Interviewer: The target is a BMC circularly permuted domain-containing protein from Bacillota.

Target sequence: MDCRIIKSPGENTLAILNRRKGSKEELGTPDAVGLVQGKLIEMICATDVAEKAVGVTIEDIRGSCPQNMILLAIFGDTASVTAAIEEIKRREKNGQW

Starting binder: SRLLRRSLRRLYRQGGRRNARAAARQFGISPAEYAEIAEQTVREALARNPGGLSSRFLRNINWAVARRARRRRERRLANQ

All structures and binding effects here are computational predictions, not experimental measurements.

What happens with A23Y+F27G, in the binder's second helix?

Designer: The variant is expected to be a much weaker binder. Binder F27 rests against target V54, and glycine gives up that contact. Y23 packs against V54, which the alanine only grazed, but apparently cannot replace the missing ring. Binder W63 also loses its hydrogen bond to target T57.

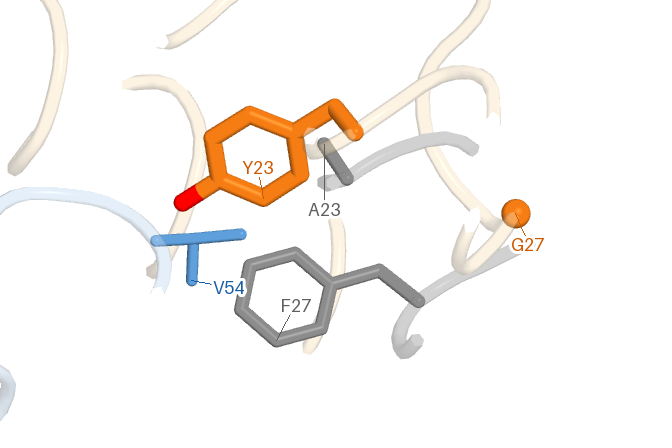
A23Y+F27G beside target V54, with old side chains gray, new ones orange and target residues blue. These views use one predicted model apiece and draw its polar contacts as dashes; the text counts only contacts that most of the models share.

Interviewer: What about N60R+A66E, in the fourth helix?

Designer: Expect a much weaker binder than the parent. Binder N60 hydrogen-bonds to target T29, including its backbone, while A66 brushes target V54 and G55. The variant has no reliable placement. Arginine may be too long for those bonds, or glutamate may sit poorly beside valine.

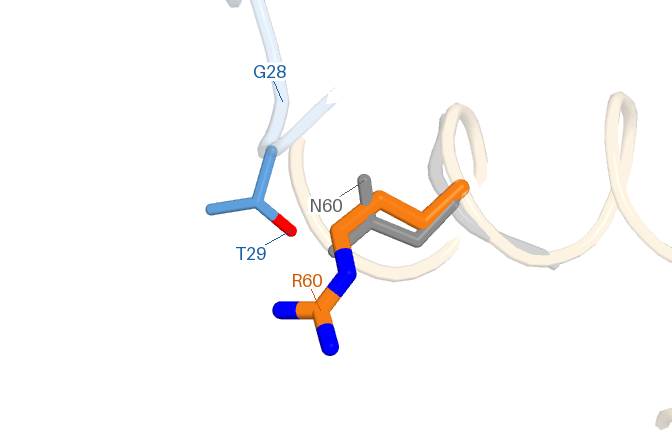
N60R, overlaid on the parent's pose, near target G28 and T29.

Interviewer: And Q26Y+R67M, in the second and fourth helices?

Designer: That too is expected to be a much weaker binder. In the parent, Q26 hydrogen-bonds to the backbone of target K52 and leans on V54, while binder R67 lies against target D77. The new contacts are uncertain, but losing either the amide or the positive charge beside aspartate could matter.

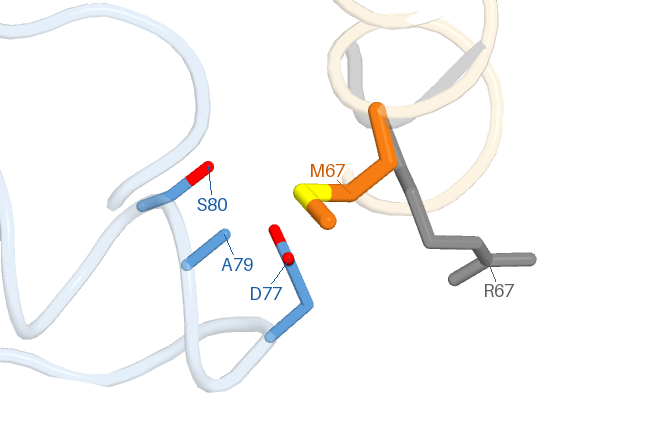
R67M, overlaid on the parent's pose, near target D77, A79 and S80.

Interviewer: How does R56N+W63L fare?

Designer: A much weaker binder is expected. On the fourth helix, R56 touches target E26, and W63 spreads across target G28, P30, T57, F75 and G76, hydrogen-bonding to T57. No dependable pose emerges. Leucine lacks tryptophan's broad ring and hydrogen-bond donor, a plausible cause, though R56N may contribute.

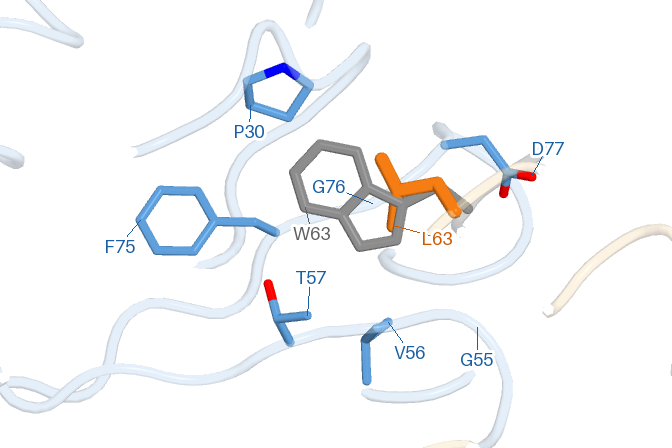
W63L among target P30, T57, F75 and G76.

Interviewer: What does Y12M do in the first helix?

Designer: It is expected to give a stronger binder, and this becomes the parent. Neither tyrosine nor methionine makes lasting contact with the target, so the contacts do not explain the gain.

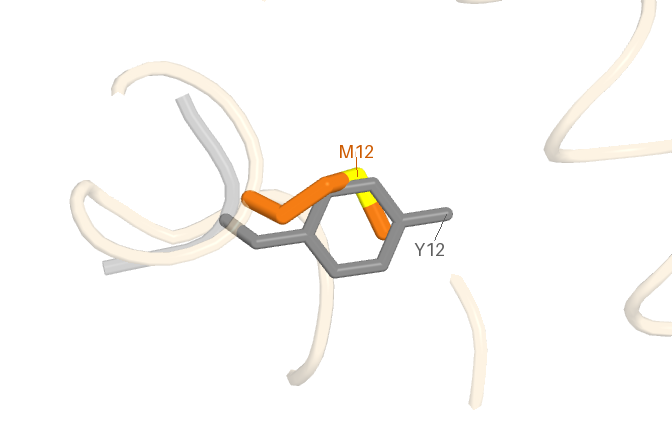
Y12M, with no target residue close enough to draw.

Interviewer: With M12 in place, what about N19R+R56Y?

Designer: This pair is expected to make a much weaker binder. N19, on the second helix, hydrogen-bonds to the backbone of target G55. In this parent, R56 meets target E26 and G28 and hydrogen-bonds to T29. Either bond could be lost, but the variant's arrangement is unresolved.

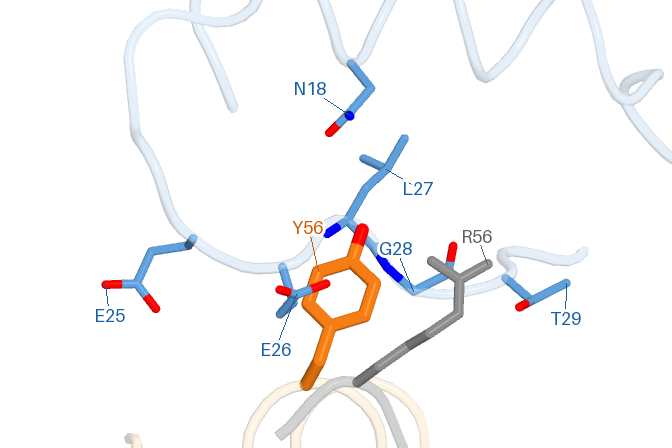
R56Y, overlaid on the parent's pose, near target E26, G28 and T29.

Interviewer: And S55V+W63N, both in the fourth helix?

Designer: The expectation is a much weaker binder, with no trustworthy pose. Binder S55 only skims target E26, whereas W63 covers a broad patch. Asparagine can donate a hydrogen bond but probably cannot fill that space, although the two changes are not separated.

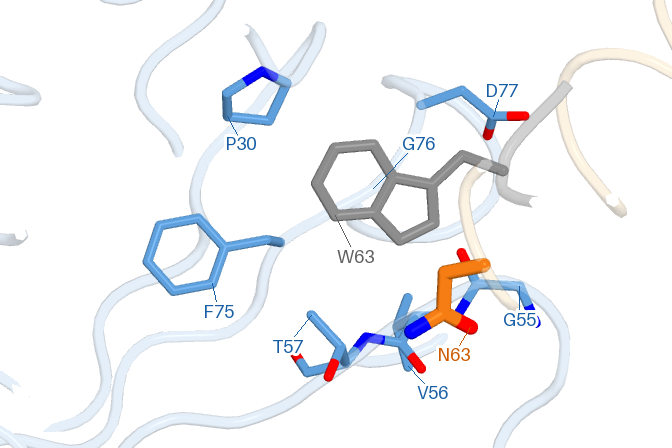
W63N among target P30, T57, F75 and G76.

Interviewer: What comes of A23W+A66I?

Designer: It is expected to be a much weaker binder. Both binder alanines lightly touch target V54, and A66 also grazes target G55. Larger side chains might crowd that loop, though the modelled placement is too uncertain to show it.

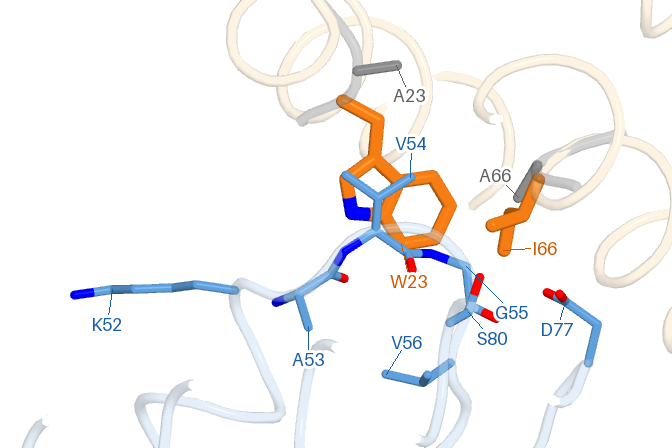
A23W+A66I, overlaid on the parent's pose, around target V54 and G55.

Interviewer: How about Q26H+W63S?

Designer: Again, expect a much weaker binder. Histidine may not reproduce the bond from binder Q26 to the target's K52 backbone, and serine has little of tryptophan's surface to offer target P30 and F75. The new contacts cannot be assigned with confidence.

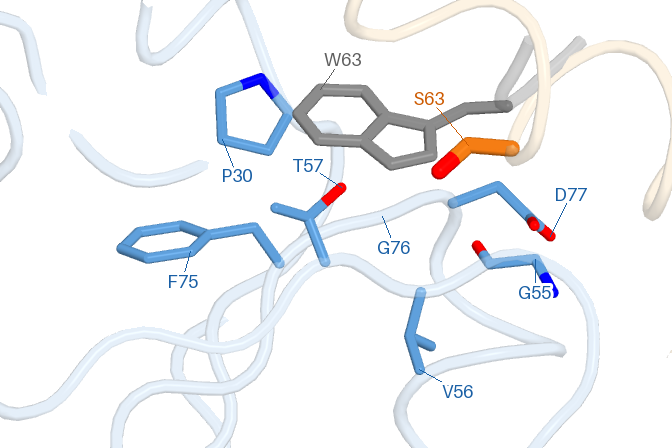
W63S, overlaid on the parent's pose, near target P30, T57 and F75.

Interviewer: What does R59G do alone, in the fourth helix?

Designer: It is expected to make a much weaker binder. R59 forms a salt bridge with target E25, hydrogen-bonds to the target's E26 backbone and T57, and rests on its L27. Glycine keeps no stable contact, and its flexibility may also loosen the helix.

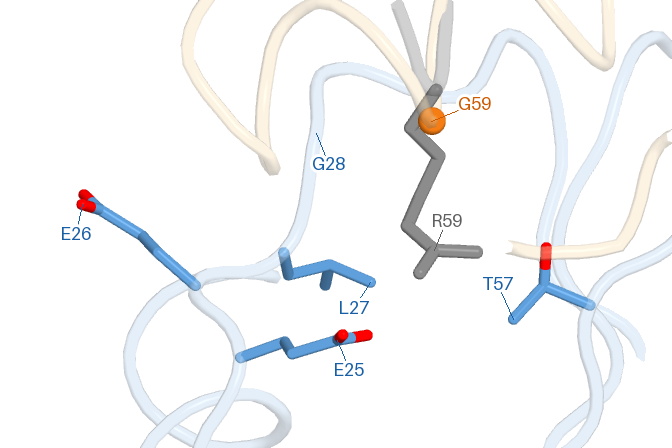
R59G beside target E25, E26, L27 and T57.

Interviewer: And Q26M+R70K?

Designer: A much weaker binder is expected, without a reliable pose. Methionine cannot reproduce the hydrogen bond from binder Q26 to target K52. R70, on the fourth helix, lies against target A79 and S80 and hydrogen-bonds to S80, which lysine may not manage. This trial cannot apportion the loss.

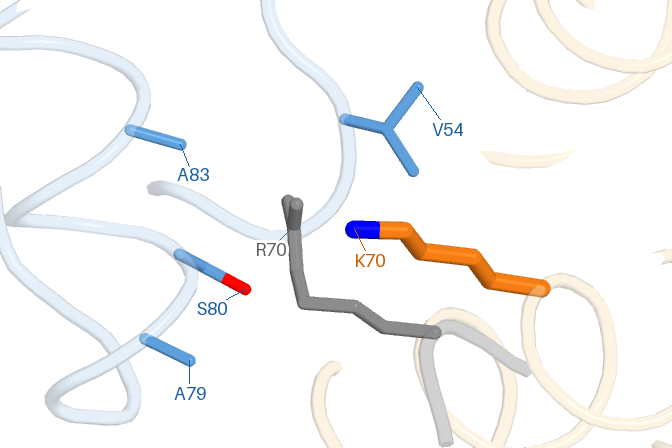
R70K near target V54, A79, S80 and A83.

Interviewer: What happens with R59S+A66T?

Designer: The result is expected to be a much weaker binder. Serine just grazes target G28 in place of arginine's network, and binder R67 loses contact with target D77. Binder T66 now packs against target V54 and G55, and binder R70 gains a salt bridge to target D77, but these additions apparently do not compensate.

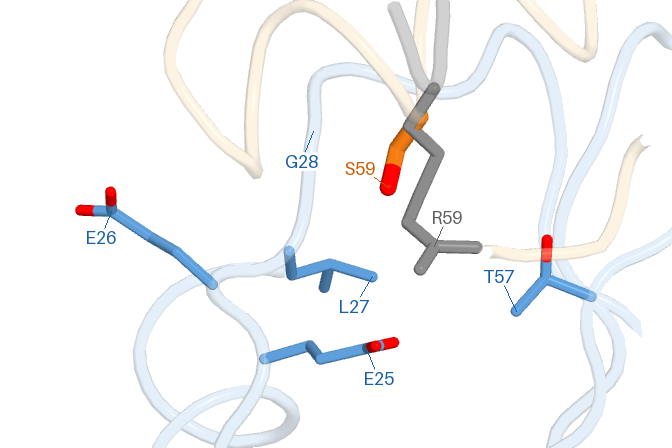
R59S beside target E25, E26, G28 and T57.

Interviewer: What about R70K by itself?

Designer: Even alone, it is expected to yield a much weaker binder, with no settled placement. Lysine preserves the positive charge, so arginine's reach and flat hydrogen-bonding group probably matter at target A79 and S80.

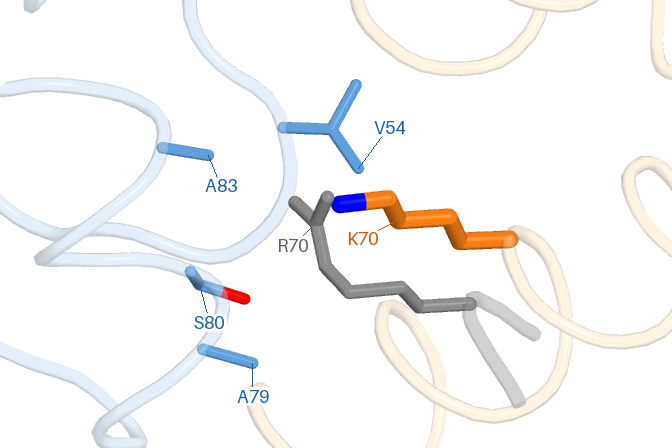
R70K alone, near target A79 and S80.

Interviewer: How does F27L+S55R compare with the parent?

Designer: It is expected to be a much weaker binder. Leucine may cover target V54 less well than phenylalanine, or arginine may not fit where serine skims target E26. The pose is too doubtful to distinguish these explanations.

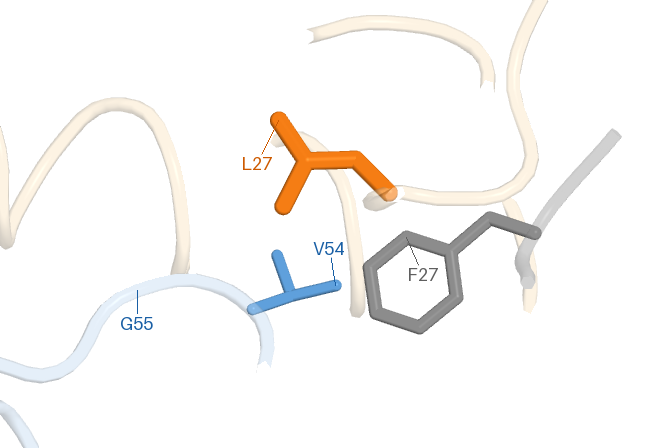
F27L, overlaid on the parent's pose, near target V54 and G55.

Interviewer: And S55A?

Designer: Expect a weaker binder, though by a smaller margin. Alanine brushes target E26 just as serine does, and binder R59 adds contact with target G28. These contacts leave the decline unexplained.

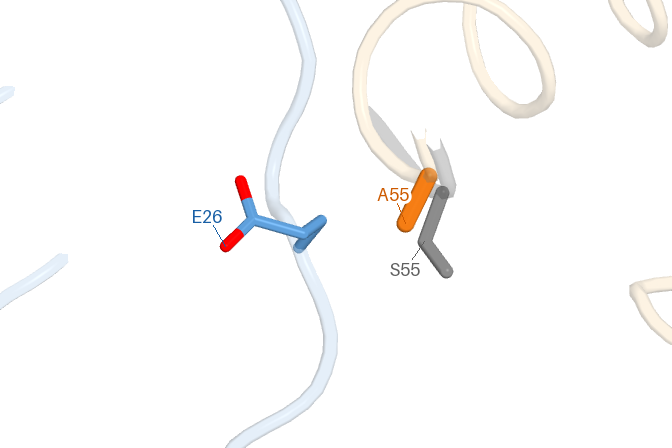
S55A beside target E26.

Interviewer: What about R48Q+R59Q, in the third and fourth helices?

Designer: This is expected to be a stronger binder, and both changes are kept. Binder position 48 has no lasting target contact before or after. Q59 trades arginine's contacts for a hydrogen bond to the backbone of target G28. Binder R56 gains packing and a backbone hydrogen bond at target L27, and binder W63 gains a bond to the target's F75 backbone. The salt bridge to target E25 thus seems dispensable, though neither change can take sole credit.

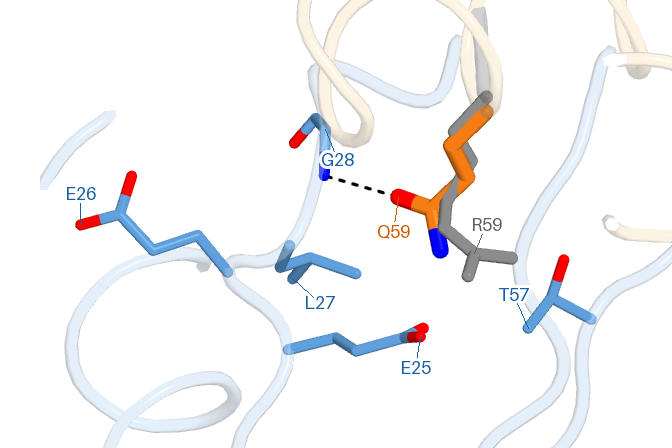
R59Q beside target E25, L27 and G28.

Interviewer: Which design comes out best overall?

Designer: The one carrying Y12M+R48Q+R59Q. It is expected to be a much stronger binder than the starting design, and its interface is predicted with confidence.

Final sequence: SRLLRRSLRRLMRQGGRRNARAAARQFGISPAEYAEIAEQTVREALAQNPGGLSSRFLQNINWAVARRARRRRERRLANQ

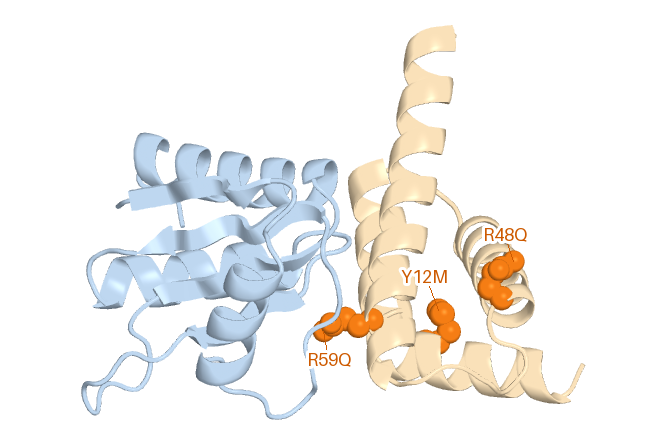
The final complex, with the target pale blue, the binder pale orange and the Y12M+R48Q+R59Q side chains as orange spheres.

Interviewer: So what does this target want from a binder?

Designer: The predictions favor a broad aromatic side chain surrounded by polar ones that reach the target's loop backbones. On the binder's fourth helix, W63 covers the patch around target P30, T57 and F75, while R56, Q59 and N60 hydrogen-bond along target L27 to T29. Binder R67 meets the acidic target D31 and D77, and R70 reaches target S80 and the V54 backbone. On the second helix, A22, Q26 and F27 supply packing around target V54, and the amides of N19 and Q26 bond to the nearby target backbone.

Single changes favor methionine over tyrosine at binder position 12, serine over alanine at 55, and arginine over lysine at 70. Position 59 seems to need polar reach more than charge, so glycine and serine look unsuitable. With less certainty, since the changes come in pairs, the predictions also discourage shrinking binder W63 or F27, replacing the amides at 19, 26 and 60, or enlarging A23 and A66.